# Designing a minibinder against a Colletotrichum AvrLm4-7 domain protein

Our target is the Avirulence Effector AvrLm4-7 domain-containing protein from Colletotrichum.

Target sequence: MKFSATAALALALSITSVLGQEVQVLKQGSPTCTGNYFKMMNLNRKWMIHAMVPDVDAIPDICGGLWDNLKKFPICTPNMDAGCENKWEGIMTWRFATLGACNEGMVHAAWWEATRNKFGPLKCTSKKRM

Starting binder sequence: SEEKLKEIKELIKQLKNYLSTEDILEVVQAVVKGKSMSKIRRVVYEAVKGIDDEKEFDQAIKLLRQLIKVIKEFLAEQ

Structure prediction before any mutation:
Amino acid sequence: MKFSATAALALALSITSVLGQEVQVLKQGSPTCTGNYFKMMNLNRKWMIHAMVPDVDAIPDICGGLWDNLKKFPICTPNMDAGCENKWEGIMTWRFATLGACNEGMVHAAWWEATRNKFGPLKCTSKKRM
Amino acid sequence: SEEKLKEIKELIKQLKNYLSTEDILEVVQAVVKGKSMSKIRRVVYEAVKGIDDEKEFDQAIKLLRQLIKVIKEFLAEQ
């Protein structure tokens, strides 16, 4: 009953003491995609895609479509560390490792074919091995 | 309780290893303002979507879920 101003103030003060400021930012989710290179001479890429998929029950079918369409590009055949799953309540992660020649266009195409960009198009970025 | 406030501060300190101050504050504000879980999850997604290491991503999610739970428990104690 009493969501007291006291409790809210104590919480705010505790959080402020750790963070040092209050910031107001409004963002809306588009999917993210990275295709970071690894191993000698950038032989391989590790792909990590995150998306907000509100219908959690659709994620298994979406994942199946993603794999089916990725398979159309033999150079993108996953060689390790592959997964497509609901991480938490509609936060979906699609991850896999490929040969370095698997490029963003191929991954974008698989994404489009499986989702029709319903959750947004991919804009993949990459880092070379550090 | 003071114990829950201490837990909240510790979780925020750990989250700073993965997230910006801005992203952490957005999540906290959504919970404190009583936003729906649908809205809170969207704010969580915005905070974590740029993490490109799967272990860091999973840990950030774990810590944020704990943070949300403890904040809600703290507020409900009144």

Everything we say about binding, like every structure, comes from computation rather than measurement.

## V44F

We begin with the starting design as our reference and replace binder Val44, which rests against target Trp88 from helix 3, with phenylalanine. Predicted binding is essentially unchanged. The ring keeps Trp88 and reaches target Ile91, while binder Arg41 picks up target Met52. These extra contacts bring no evident benefit, so valine stays.

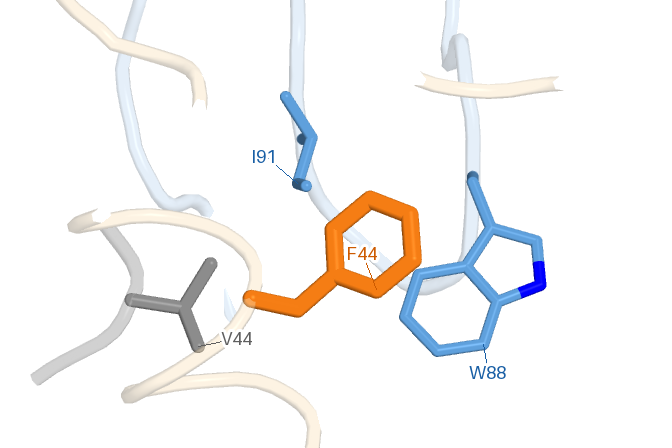
V44F beside target Trp88 and Ile91, with the old side chain gray, the new one orange and target residues blue. Dashes in these pictures mark polar contacts in a single prediction; the text counts only contacts that most of the models share.

## E46D

Binder Glu46, also on helix 3, touches target Gln28 and hydrogen-bonds to the backbone of target Gly29. Shortening it to aspartate reduces predicted binding, and the binder can no longer be placed reliably. Since the charge is the same, reach may matter, or perhaps aspartate suits the helix less well. We keep glutamate.

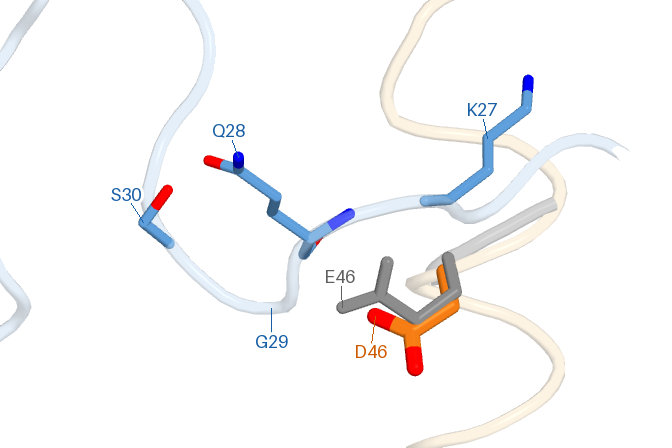
E46D with target Lys27, Gln28, Gly29 and Ser30.

## R42Q

On the same helix, binder Arg42 only grazes target Gln28 and Met52. With neutral glutamine here, predicted binding holds steady. The new side chain brushes the same pair and target Gly29, which suggests a peripheral position where the charge counts for little. The reference stands.

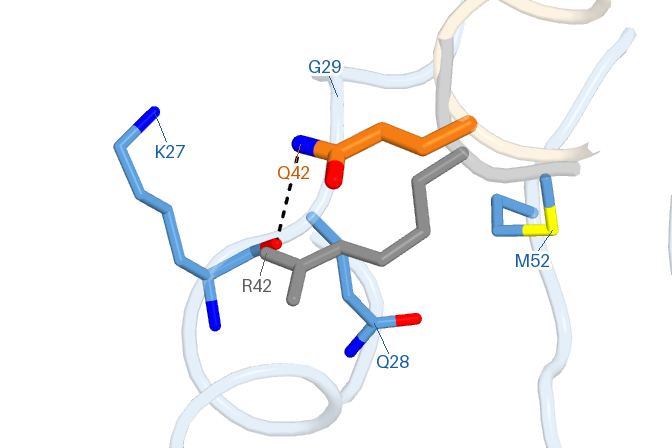
R42Q near target Lys27, Gln28, Gly29 and Met52.

## M37F

Next we put phenylalanine in place of binder Met37, a helix 3 residue lying against target Trp88. Predicted binding improves greatly, and this variant becomes the reference.

Phe37 meets both Trp88 and Glu89 of the target, and the binder shifts its position. Binder Arg41 now touches target Pro54 and hydrogen-bonds to its backbone, while binder Ile61 joins the group around Trp88. A hydrophobic side chain less flexible than methionine may seat this whole patch better.

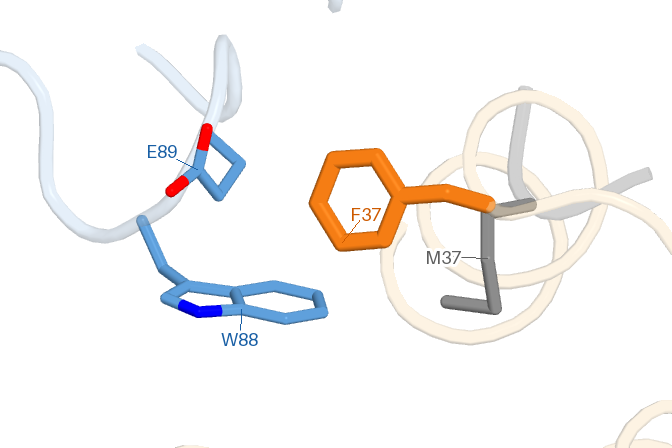
M37F with target Trp88 and Glu89.

## E22Y/V44G

Here we have two replacements. Binder Glu22 on helix 2, with no lasting target contact, becomes tyrosine, and binder Val44, against target Trp88, becomes glycine. The result is a large reduction in predicted binding, so neither is kept.

Tyr22 reaches target Leu19, and binder Lys49 gains a hydrogen bond to target Ser30. But Gly44 loses hold of the target, and binder Arg41 lets go of target Pro54. Glycine could leave a gap and loosen the helix, though we cannot separate the two replacements.

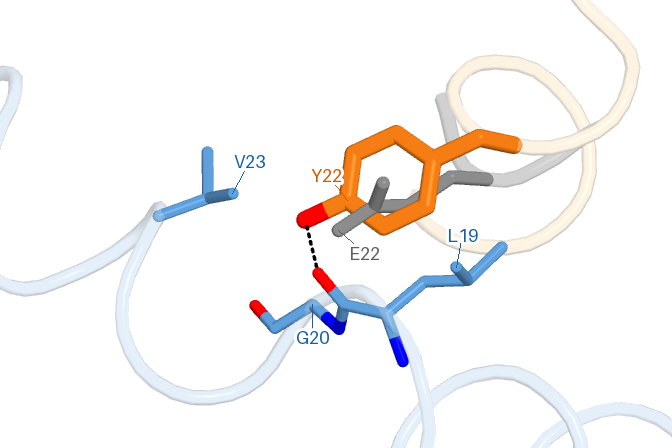
E22Y, from the E22Y/V44G variant, with target Leu19, Gly20 and Val23.

## F57H

Let's move to helix 4, where binder Phe57 lies against target His50, Lys87 and Ile91. Histidine offers a smaller, more polar ring. Predicted binding is reduced, and the reference stays.

His57 touches and hydrogen-bonds to target His50 but gives up the other two partners, while binder Lys49 gains a bond to the backbone of target Ser30. The new hydrogen bonds apparently do not repay the lost nonpolar contact.

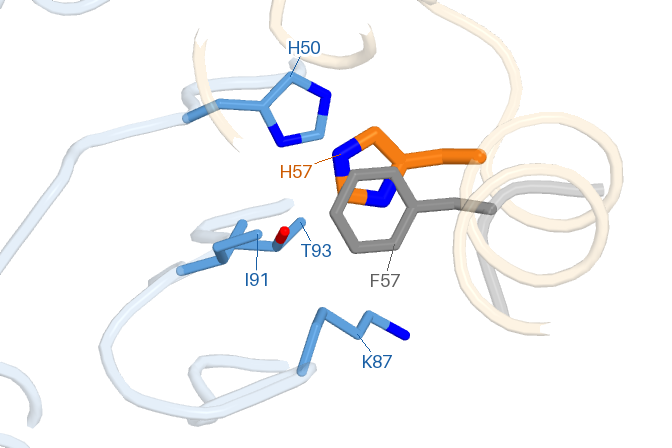
F57H among target His50, Lys87, Ile91 and Thr93.

## F57L

Now leucine takes the place of binder Phe57 against target His50, Lys87 and Ile91. This improves predicted binding, and we carry it forward.

Leu57 keeps target His50 and Lys87 and trades Ile91 for Thr93. The binder also resettles, bringing its Leu25 against target Leu19. Leucine probably fits this surface of the target's strands better than a flat ring, while remaining hydrophobic.

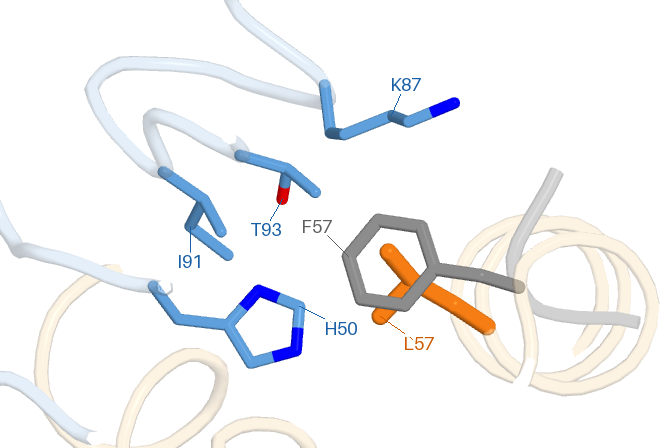
F57L among target His50, Lys87, Ile91 and Thr93.

## L57T

What happens if binder Leu57, spanning target His50, Lys87 and Thr93, becomes threonine? Predicted binding is sharply reduced. Of those partners, Thr57 retains only His50. It is likely too short and polar to cover the site, and its branching near the backbone is less suited to a helix. Leucine stays.

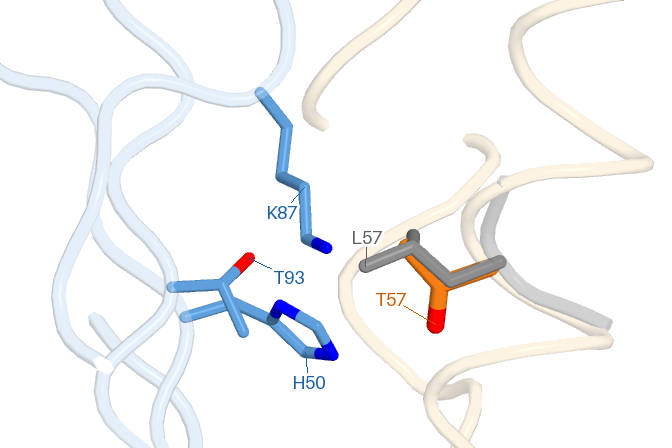
L57T with target His50, Lys87 and Thr93.

## L25Q/E26L

On helix 2, binder Leu25 touches target Leu19, and binder Glu26 touches target Val23 and Val25. They become glutamine and leucine, respectively. Together they improve predicted binding, giving us a new reference.

Neither new residue keeps a steady contact with the target. Elsewhere, binder Lys49 gains hydrogen bonds to the side chain and backbone of target Ser30. The benefit may therefore be indirect, but the local contacts do not explain it, and we cannot credit either replacement alone.

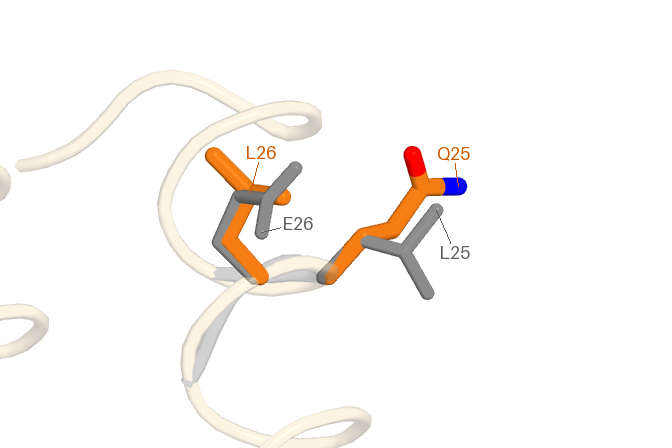
L25Q/E26L, with the old binder laid onto the new pose and no target residue close enough to draw.

## Q78R

The binder's C-terminal residue, Gln78, makes only glancing contact with target Ser4. Arginine here leaves predicted binding about the same. It finds no steady partner, as we might expect of a loose chain end, and we do not adopt it.

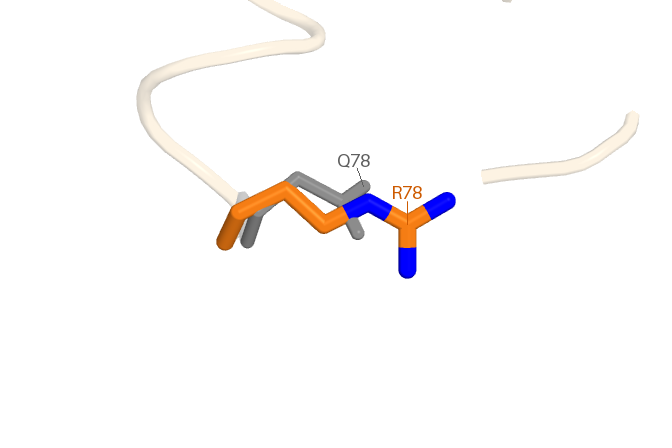
Q78R, with the old binder overlaid on the new pose and no target residue within drawing range.

## R65K

Binder Arg65 leans on target Trp88 from helix 4, and lysine preserves its positive charge. We see no appreciable change in predicted binding. Lys65 still meets Trp88, although binder Asp53 loses its salt bridge to target Lys46. Either long side chain seems able to cover the tryptophan, and the reference keeps arginine.

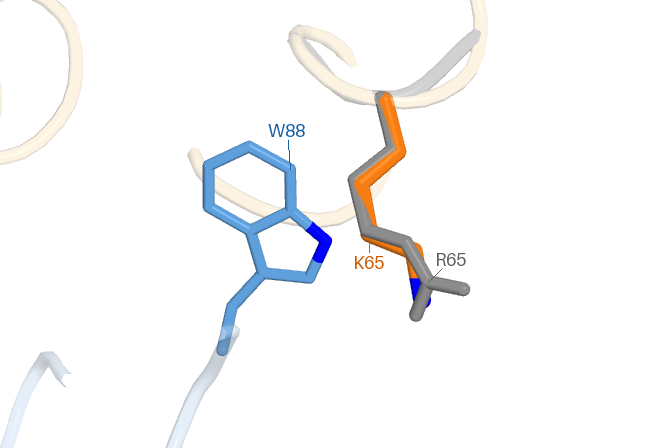
R65K beside target Trp88, with the old binder superimposed on the new pose.

## E54V

Binder Glu54 on helix 4 forms salt bridges with target Lys87 and Arg95, and also sits near the like charge of target Glu85. When valine replaces it, predicted binding stays level.

Val54 still touches Arg95, but the salt bridges go, as does the bond from binder Lys49 to the side chain of target Ser30. Relief from repulsion may offset the lost attraction. Glutamate remains in the reference.

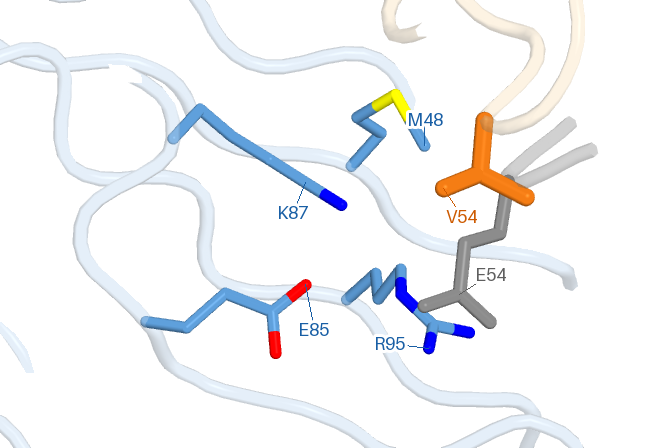
E54V with target Met48, Glu85, Lys87 and Arg95.

## F37L/Y45A

Back on helix 3, binder Phe37, against target Trp88 and Glu89, becomes leucine, and binder Tyr45 becomes alanine. That tyrosine nestles among target Gly29, Ser30, His50, Ala51, Met52 and Ile91, hydrogen-bonding to the backbones of Ser30 and His50.

Predicted binding falls steeply, and no dependable arrangement of the complex emerges. Alanine can supply neither the ring nor the hydroxyl of tyrosine, a plausible cause, though this variant alone cannot assign the loss. We keep the reference.

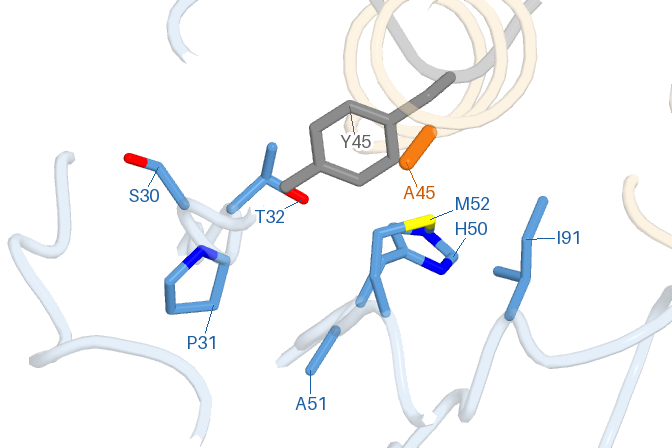
Y45A, from the F37L/Y45A variant, with target Ser30, Pro31, Thr32, His50, Ala51, Met52 and Ile91.

## F37L

Now we take the leucine replacement alone, where binder Phe37 meets target Trp88 and Glu89. Predicted binding is practically unchanged, and phenylalanine stays.

Leu37 keeps both partners. Binder Arg41 and Val44 add contacts with target Met52 and Ile91, respectively, while binder Lys49 loses its bond to the backbone of target Ser30. So position 37 does not appear to need an aromatic ring, and Y45A probably accounts for the previous loss.

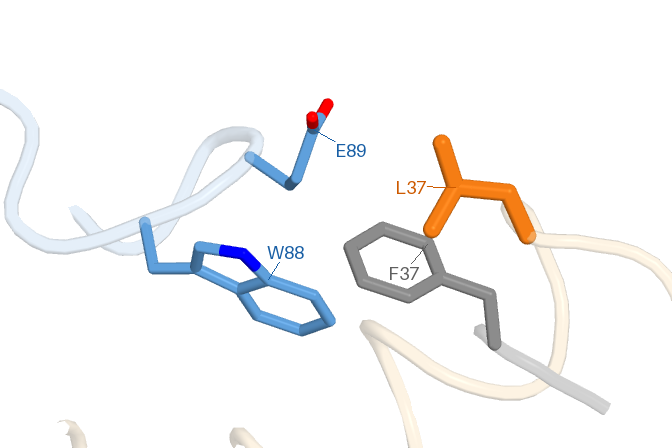
F37L with target Trp88 and Glu89.

## A76W

Near the end of helix 4, binder Ala76 just skims target Phe3. Swapping in tryptophan makes little difference to predicted binding. Despite its size, Trp76 makes no persistent contact, presumably because it lies outside the main interface. We retain alanine.

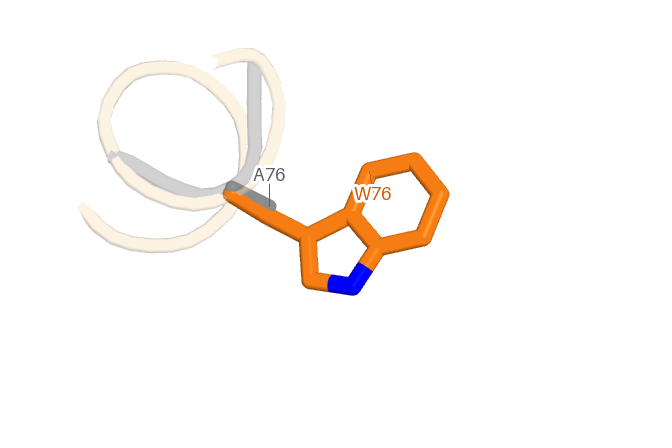
A76W, with the old binder laid onto the new pose and no target residue near enough to show.

## Y45L/E46V

Leucine replaces binder Tyr45, with its broad contacts and its hydrogen bonds to target Ser30 and His50. Valine replaces binder Glu46, which by now only brushes target Gly29 and Ser30. The pair greatly reduces predicted binding and leaves the binder's placement uncertain, so both are dropped.

Leucine is hydrophobic but cannot reproduce tyrosine's shape or hydrogen bonding, which may explain the loss. Remember, though, that E46D was unfavorable alone, so position 46 could contribute too.

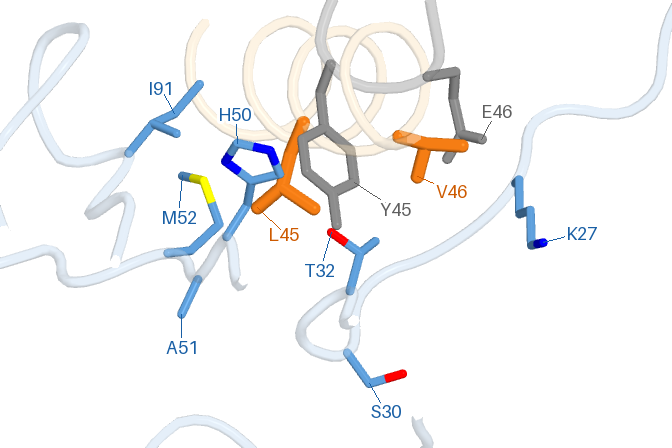
Y45L/E46V with target Lys27, Ser30, Thr32, His50, Ala51, Met52 and Ile91.

## R41N

Binder Arg41 stretches from helix 3 along target Pro54, Trp88 and Glu89, hydrogen-bonding to the backbones of Pro54 and Glu89. With the shorter asparagine, predicted binding is much reduced.

Asn41 holds on to Glu89 alone. Binder Phe37 also loses target Trp88, and binder Lys49 loses its bonds to target Ser30. Arginine's reach seems to tie two target loops together and steady the neighboring contacts, so it stays.

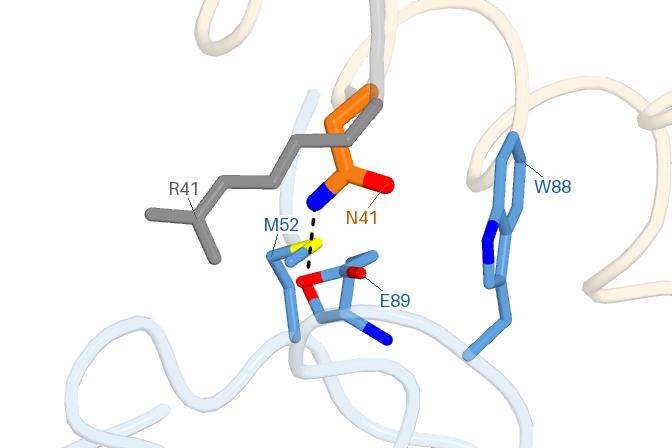
R41N with target Met52, Trp88 and Glu89, the old binder overlaid on the new pose.

## K49T/A76F

Binder Lys49 on helix 3 hydrogen-bonds to target Ser30 and, through its own backbone, to target Thr32. It becomes threonine, while binder Ala76, faintly touching target Phe3, becomes phenylalanine. Predicted binding drops markedly, and neither replacement is kept.

Thr49 preserves the backbone bond and adds a side-chain bond to Thr32, but loses Ser30, and binder Tyr45 no longer rests against that serine. Binder Phe76, Leu5 and Arg41 gain contacts with target Met1, Leu11 and Met52, respectively. Because position 76 tolerates tryptophan, K49T is the likelier cause, although it is not tested alone.

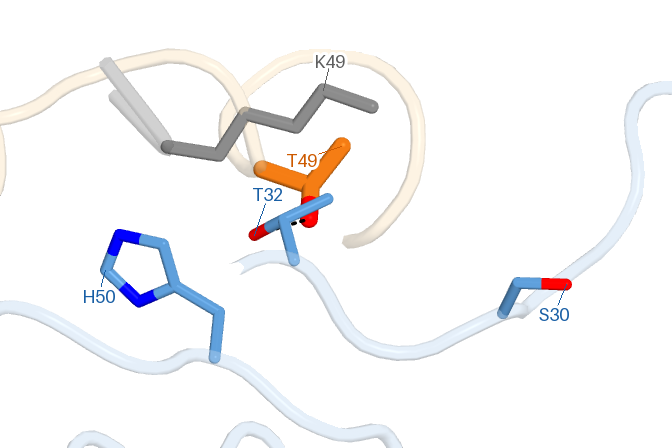
K49T, from the K49T/A76F variant, with target Ser30, Thr32 and His50.

## L25Q/E26L/M37F/F57L and what the target wants

Our best design overall carries L25Q/E26L/M37F/F57L. Its predicted binding is greatly improved over the start, and its interface is modelled with confidence.

Final binder sequence: SEEKLKEIKELIKQLKNYLSTEDIQLVVQAVVKGKSFSKIRRVVYEAVKGIDDEKELDQAIKLLRQLIKVIKEFLAEQ

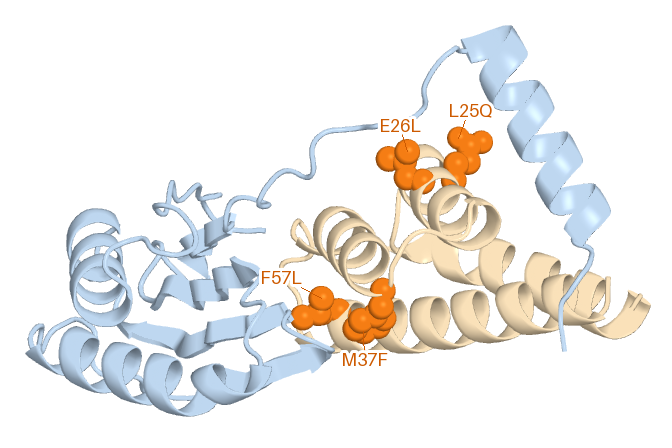
The whole final complex, with the target pale blue, the binder pale orange and the L25Q/E26L/M37F/F57L side chains as orange spheres.

The predictions favor a binder that surrounds target Trp88 using positions 37, 41, 44, 61 and 65. Phenylalanine or leucine serves at 37, valine or phenylalanine at 44, and arginine or lysine at 65. Binder position 41 favors arginine, long enough to bond to the backbones of target Pro54 and Glu89.

Around target His50 and Ser30, they favor binder Leu57, Tyr45 and Lys49: a medium-sized hydrophobic side chain, a ring that can hydrogen-bond, and a long hydrogen-bond donor. Our evidence for the latter two comes from paired replacements, as does the preference for binder Gln25 with Leu26. Binder Asp52, Asp53, Glu54 and Asp58 add polar contacts, though only Glu54 is varied, and its charge appears dispensable.

The predictions argue against shortening binder Arg41 or Glu46, putting polar residues at 57 and, less directly, removing Tyr45 or Lys49 or placing glycine at 44. Extra bulk or charge at the binder's C-terminal end brings no predicted gain.